# Shaping a minibinder for a transcription-repair coupling factor

A methionine sits one residue from the end of the target chain, offering a flexible, nonpolar side chain beside the terminal phenylalanine. The target is the transcription-repair coupling factor from Ignavibacteriota, possibly a single domain of it, and its partner is a 64-residue minibinder.

Target sequence: MIDLIKENVSRFFISRKLKNLVLNEQDFSEALKRSGSFLILMPEDEKDFRASYLVIEHLEHLNKSIKILTRDYRISLLPAKFRNKAMEFGISDLNKLDLPSHKLIEKLSEMKFDGVIDLNRKDDLFYSYVSNLVNARIRIGFTKKGADKFYNFQISNNDIESEKSYSNFLNCLKMF

Starting binder: MKVLRARPRGANSIRLTLRKPDDDDEAPYAVDVEWTDANGDEQEVRIPLKSPEEAPKLRLEEEE

Structure prediction before any mutation:
């Protein structure tokens, strides 16, 4: 299986690039309340993409500053009110391992946010790596394989139905 | 507003799990909050809920 080989090569590549990543101690009480700016990584899956809008809508209603990272072919699915907050990426922004190209890495590394929210439910090293390329204090994601290495704020649930999964994700975020 | 019994102070990371009723008849929803405290000890608090919609009414605050 070529996918297993590619995954192992990608994990090796990422480990070399992030070798000094350290999770810092912090007070997670009111972590979302004290955070004003977020990078949102939209899901690859179309159903998940649509189901995740409620998370973005909530952050916007709280007057948070939002930037949205999405596939170029998904931009037309974003509600019009969010399109001016979107940053697209396409095949030219990926290397042979489907990880960010050098150019995309440089662009992301210059960005600073209070938090990153990876809305992908699937294990996808591209988004895990991107979550750690930007300068952010809080990295929020679903519990998934290897998540402890990439996210310091994890939310899990047993619901595989997309809409309920994102509703539960948002409910958990609202505690903070 | 409901108050959680523990504040994850000095934690490297936090994990939340929304629990749904299962094979218990009327077991409520719950949210489990897990973290490692400043002494390196793993902590877990289970907060029962009437429904998943109750979770937003909770806050993590210092235990009294």
């Amino acid at each position: 299986m070529i996918d297993l080989i590619k995954e192992n090569v990608s994990r090796f590549f990422i480990s070399r690039k992030l070798k000094n990543l350290v999770l810092n101690e912090q007070d997670f009480s009111e972590a979302l309340k004290r955070s004003g700016s977020f990078l949102i990584l939209m899901p690859e899956d179309e159903k998940d993409f649509r189901a995740s809008y409620l998370v973005i809508e909530h952050l916007e209603h709280l007057n948070k500053s939002i930037k949205i990272l999405t596939r170029d072919y998904r931009i037309s699915l974003l509600p019009a009110k969010f399109r001016n907050k979107a940053m697209e990426f396409g095949i030219s922004d990926l290397n042979k391992l489907d990880l960010p190209s050098h150019k995309l890495i440089e662009k992301l590394s210059e960005m600073k946010f209070d938090g990153v929210i990876d809305l992908n439910r699937k294990d996808d090293l591209f988004y895990s790596y991107v979550s750690n390329l930007v300068n952010a204090r809080i990295r929020i994601g679903f519990t998934k394989k290897g998540a402890d290495k990439f996210y310091n704020f994890q939310i899990s649930n047993n619901d595989i139905e997309s809409e309920k999964s994102y509703s539960n994700f948002l409910n958990c975020l609202k505690m903070f | 507003m409901k108050v959680l019994r523990a504040r994850p102070r000095g934690a490297n990371s936090i994990r939340l799990t929304l629990r749904k009723p299962d094979d218990d008849d009327e077991a409520p929803y719950a949210v489990d909050v897990e973290w490692t405290d400043a002494n390196g000890d793993e902590q877990e608090v289970r907060i029962p809920l009437k429904s998943p919609e109750e979770a937003p009414k909770l806050r993590l605050e210092e235990e009294e």

All structures here are computed, and every verdict on binding comes from a predicted score for the interface, not from a measurement.

At the start, the binder's second strand pairs with the target backbone at N152, Q154 and S156. The preceding binder loop meets target E25 through S29, while a helix and other strands gather around target M175. Each variant is compared with its parent, the best design so far.

## The binder loop and adjoining strand

The first variant combines N12T and L58V, and the modelled interaction gets stronger. Binder N12 makes a hydrogen bond to the backbone of target E25, whereas threonine rests against that residue. The shorter valine at 58 still reaches target M175, and a salt bridge from binder K20 to target D159 disappears. The compact side chains may fit better, but neither can be credited alone. Both are carried forward.

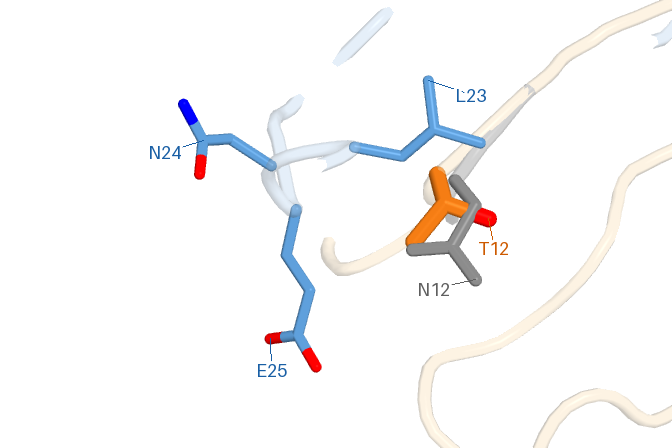
N12T beside target L23, N24 and E25, with the old side chain gray, the new one orange and target residues blue. In every panel, a dashed line is a polar contact in that particular model; the text goes by what most predictions agree on, which may be fewer bonds.

Swapping in P8L and R9Q is predicted to be tolerated, without gain, so the parent stays. Leucine lies against target S29 as proline does. Glutamine keeps contact with target D27 but lacks the charge for arginine's salt bridge, suggesting that this ion pair is dispensable.

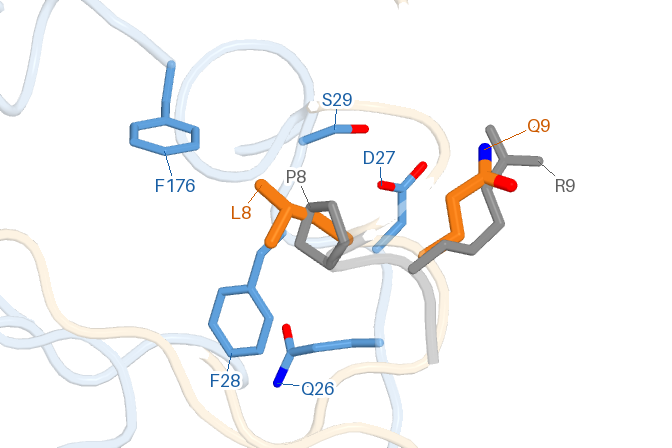
P8L and R9Q near target D27, F28 and S29.

Together, R9F, A11W and I14L are expected to hurt. The binder shifts: F9 loses target D27, and W11 gives up alanine's backbone hydrogen bond to target Q26 and its contact with F28. Leucine at 14 retains isoleucine's partners, target F28, F153 and F176. Bulky rings may unsettle the loop, though a cost from leucine cannot be excluded.

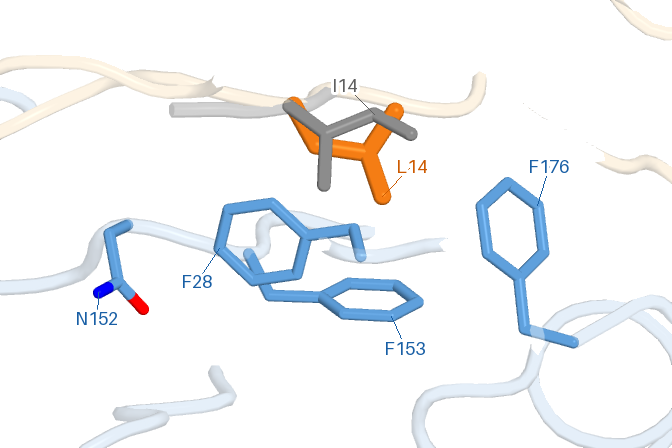
I14L among target F28, N152, F153 and F176.

## The binder helix and the methionine patch

A variant carrying R9K, D25P and P56G is predicted to stabilize the complex. In the binder helix, P56 leans on target N171 and K174; glycine instead forms a backbone hydrogen bond with N171. Removing proline's ring frees an amide hydrogen and may permit a closer approach. Binder K9 touches target D27 without a salt bridge, while binder R7 gains one to D27 and a hydrogen bond to S29. Binder P8 also gains a backbone bond to target F28. Position 25 has no lasting contact either way. All three swaps enter the parent, their separate effects unknown.

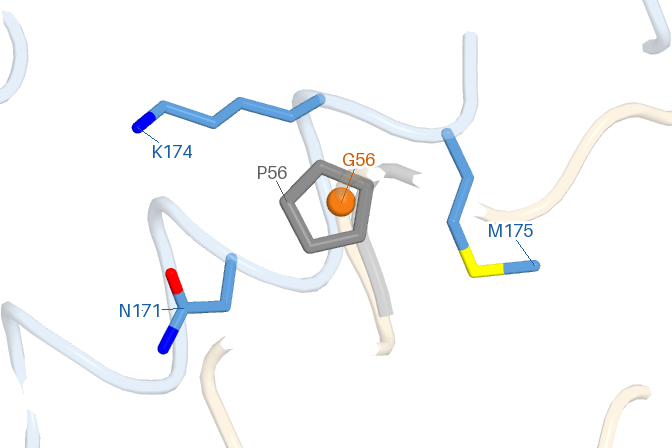
P56G beside target N171, K174 and M175.

With A55V and V58M, the modelled interaction gets weaker. Valine at 55 adds target M175 to alanine's contact with N171, and position 58 continues to touch M175. Meanwhile, binder P8 loses its hold on target F28 and S29. One reading is that extra bulk around the target methionine changes how the binder sits.

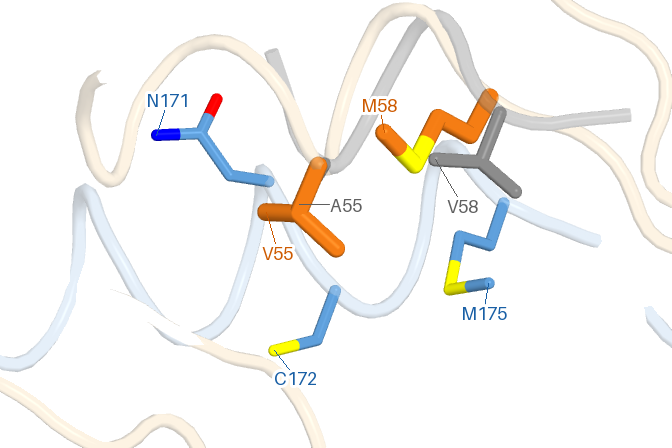
A55V and V58M facing target N171, C172 and M175.

The pair S13A and V31S is predicted to be severely damaging. Position 13 touches target N152 with either side chain, but serine at 31 only grazes target M175, where valine sits snugly. Replacing a nonpolar contact with a small polar group is the likelier cause, although the swaps are not tested separately.

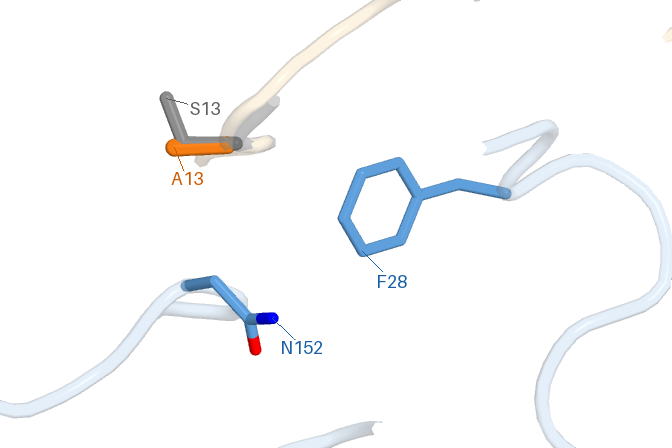
S13A near target F28 and N152.

Combining A11G, E53Q and G56L gives a design far inferior by the score. Glycine at 11 preserves the backbone bond to target Q26 but loses alanine's contact with F28. Leucine at 56 reaches target K174 while forfeiting the backbone bond to N171, and binder R7 loses its hydrogen bond to target S29. Position 53 remains marginal, so the changes at 11 and 56 are the more plausible causes.

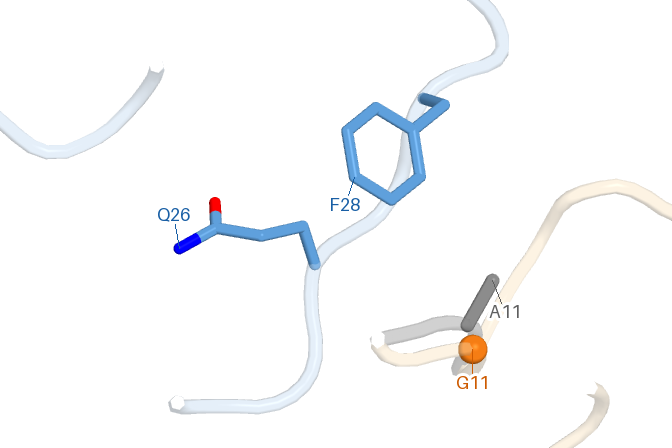
A11G beside target Q26 and F28.

## The aromatic patch and its rim

A11G returns alongside I14Q, and the pair is predicted to destabilize the complex greatly. Position 11 again loses target F28. Glutamine keeps isoleucine's backbone bonds and neighbours, but places a polar amide against target F28, F153 and F176, which probably compensate poorly for the water it sheds. Binder R7 and P8 lose their polar links, and new contacts near target M175 and F176 do not rescue the design.

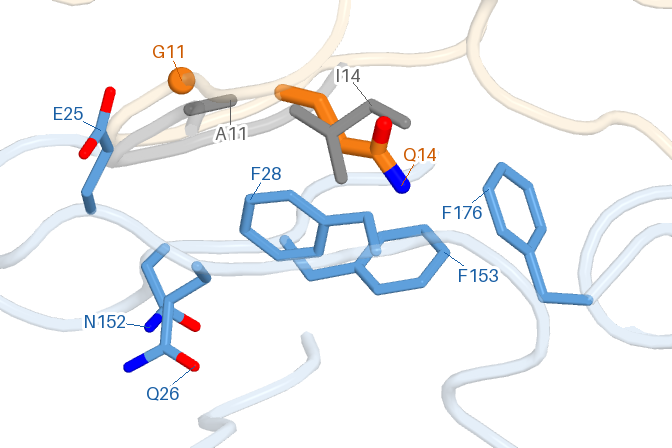
I14Q and A11G with target Q26, F28, F153 and F176.

R7I with T12L leaves the modelled interaction about the same. Isoleucine abandons arginine's salt bridge to target D27 and hydrogen bond to S29. Leucine, like threonine, lies against target L23 and E25, and binder A38 gains contact with E25. The arginine links appear either modest in value or offset by these changes. Neither swap is kept.

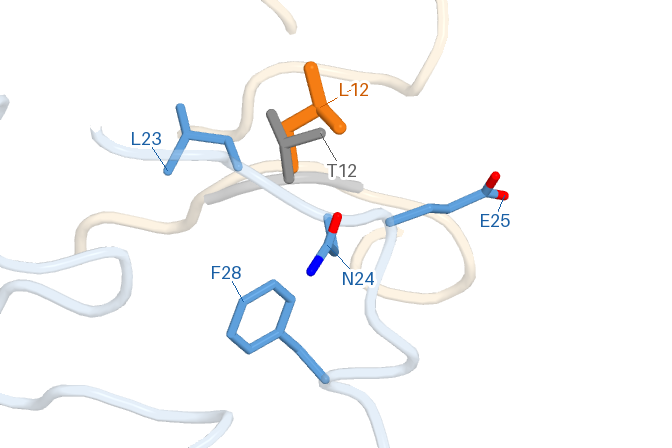
T12L near target L23, N24, E25 and F28.

The swaps L16N and G56I are expected to hurt badly. In the parent, binder L16 nestles among target F153, C172, M175 and F176 while its backbone pairs with Q154 and S156, and binder G56 bonds to target N171. The variant docks differently, with neither new residue holding a contact. Polarity at 16 and branching at 56 could each disfavor the original arrangement.

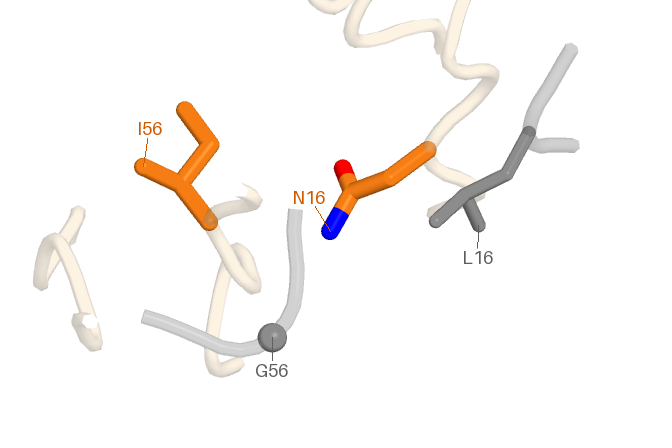
L16N and G56I, with the old binder laid onto the new pose.

Pairing T12L with E62A is predicted to be neutral, and the parent is retained. Leucine again keeps target L23 and E25, while position 62 goes from no regular contact to brushing target D27 and S29. Binder P8 loses its contacts with target F28 and S29, so their loss alone is a doubtful explanation for the earlier setbacks.

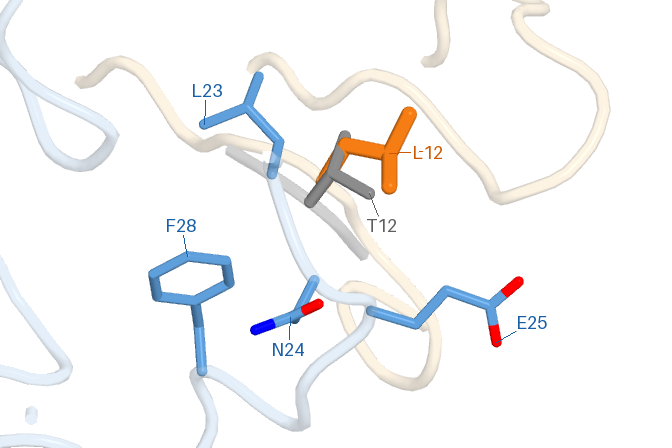
T12L alongside target L23, N24, E25 and F28.

When T12D accompanies G56P, the modelled interaction gets much weaker. Aspartate only skims the target loop that threonine rests on, perhaps because it brings negative charge near target E25. Proline touches target M175 but loses glycine's backbone bond to N171. The binder shifts, gaining contacts through V58 and R59 while losing bonds from R7 and P8. Either swap could contribute.

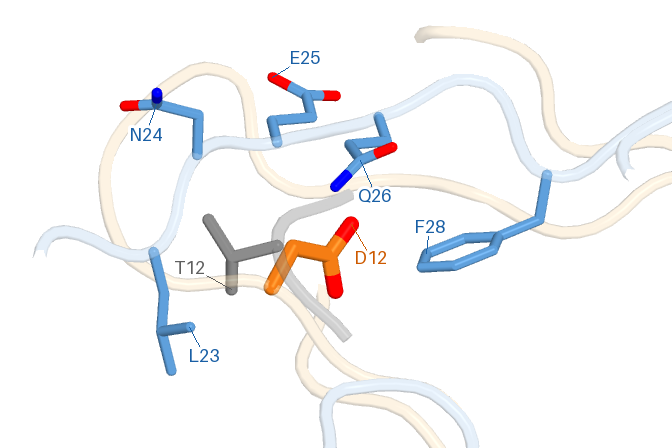
T12D beside target L23, E25, Q26 and F28.

A variant with T12M and L16F is far inferior by the score. Methionine keeps target E25 but loses L23. Phenylalanine retains all of leucine's partners and adds target I155, yet the bonds from binder R7 and P8 vanish, and binder E62 approaches the like-charged target D27. The ring may be too large for this site: reaching more neighbours need not mean fitting better.

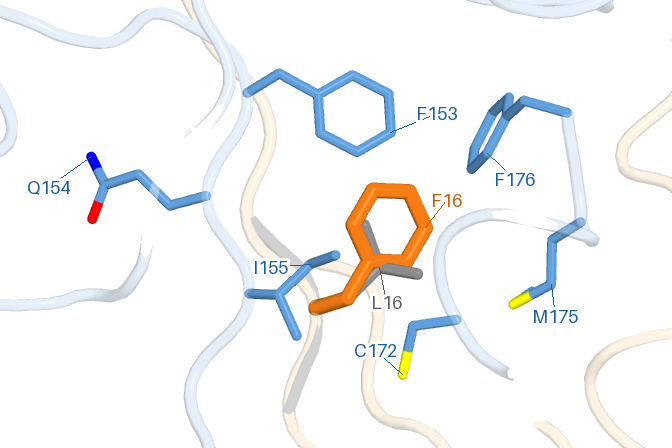
L16F among target F153, I155, C172, M175 and F176.

Introducing T12N, I14L and L16R is predicted to destabilize the complex. The binder adopts another pose, in which position 12 leaves the target loop and positions 14 and 16 leave the phenylalanines and the paired strand. Since N12 and L14 each contact the target in earlier designs, the charged arginine at a nonpolar site is the leading suspect.

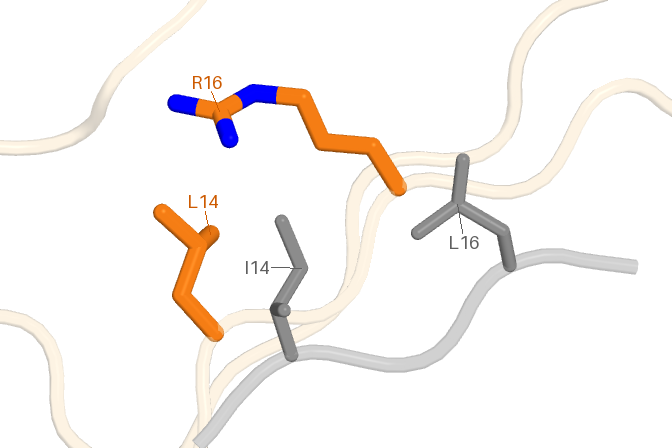
L16R and I14L, with the old binder superimposed on the new pose.

## The supporting strands and the interface core

The combination of L4T and P21T is predicted to be advantageous. Neither position contacts the target consistently, before or after. Elsewhere, binder L18 gains contact with target C172, and binder R59 forms a hydrogen bond to the backbone of target K174. A subtle adjustment of the fold is possible, but the contacts offer no direct explanation. Both swaps pass into the parent.

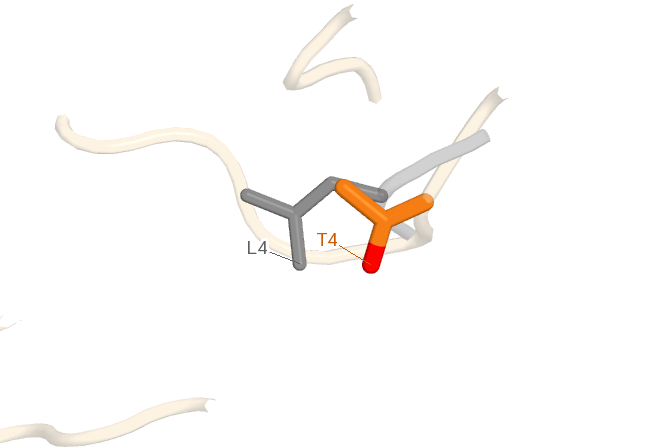
L4T in the binder's first strand.

With I14M and V31I, the design is inferior by the score. Methionine meets the same target phenylalanines as isoleucine, and the larger residue at 31 adds target C172 to its contact with M175. Binder T12 loses target L23. Both swaps preserve nonpolar character, suggesting that shape matters as well.

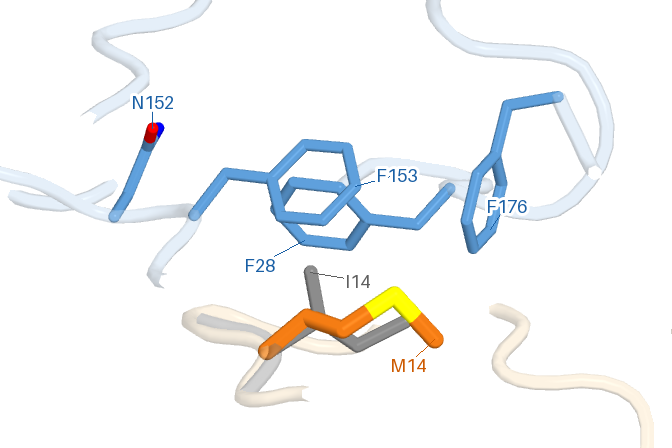
I14M against target F28, N152, F153 and F176.

T12L joined by L49I is expected to hurt. Leucine at 12 keeps target E25 but this time loses L23, and binder P8 slips from target S29. Position 49 makes no sustained contact in either form. Because T12L is tolerated in other combinations on the previous parent, an indirect effect of L49I is plausible but unproven.

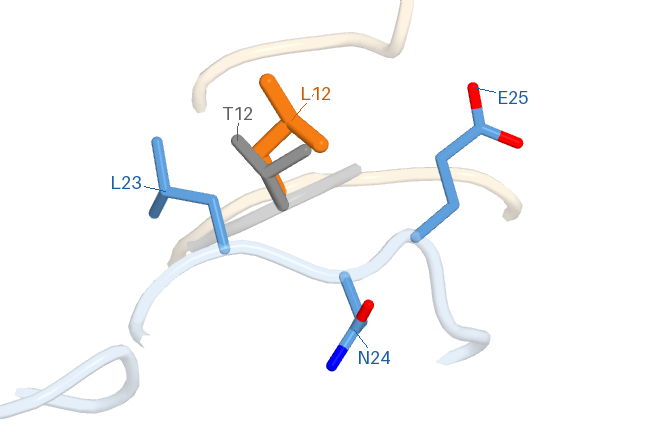
T12L next to target L23, N24 and E25.

## The whole interface

The best design carries L4T, R9K, N12T, P21T, D25P, P56G and L58V. It is far superior to the start by the score, and its interface is predicted with confidence.

Final binder: MKVTRARPKGATSIRLTLRKTDDDPEAPYAVDVEWTDANGDEQEVRIPLKSPEEAGKVRLEEEE

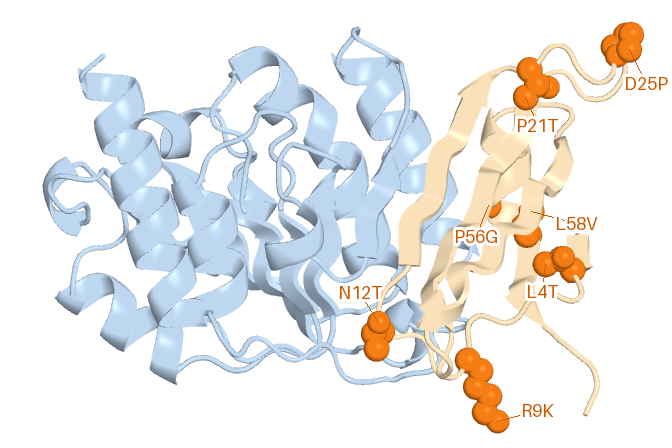
The final complex, with the target pale blue, the binder pale orange and side chains that differ from the start as orange spheres.

The predictions favor a binder strand paired with target N152, Q154 and S156, presenting isoleucine at 14 and leucine at 16 to the aromatic patch. Around target M175, they favor modest nonpolar side chains, such as binder V31 and V58. Small residues suit the close approaches: binder A11 against target F28, and binder A55 and G56 beside target N171. Binder positions 7 to 9 allow more variety, and position 12 accepts threonine or, in some settings, leucine.

Although the evidence comes from combined swaps, the predictions argue against polar or charged residues at binder positions 14, 16 and 31, an aromatic ring at 16, aspartate at 12, and replacing A11 or G56.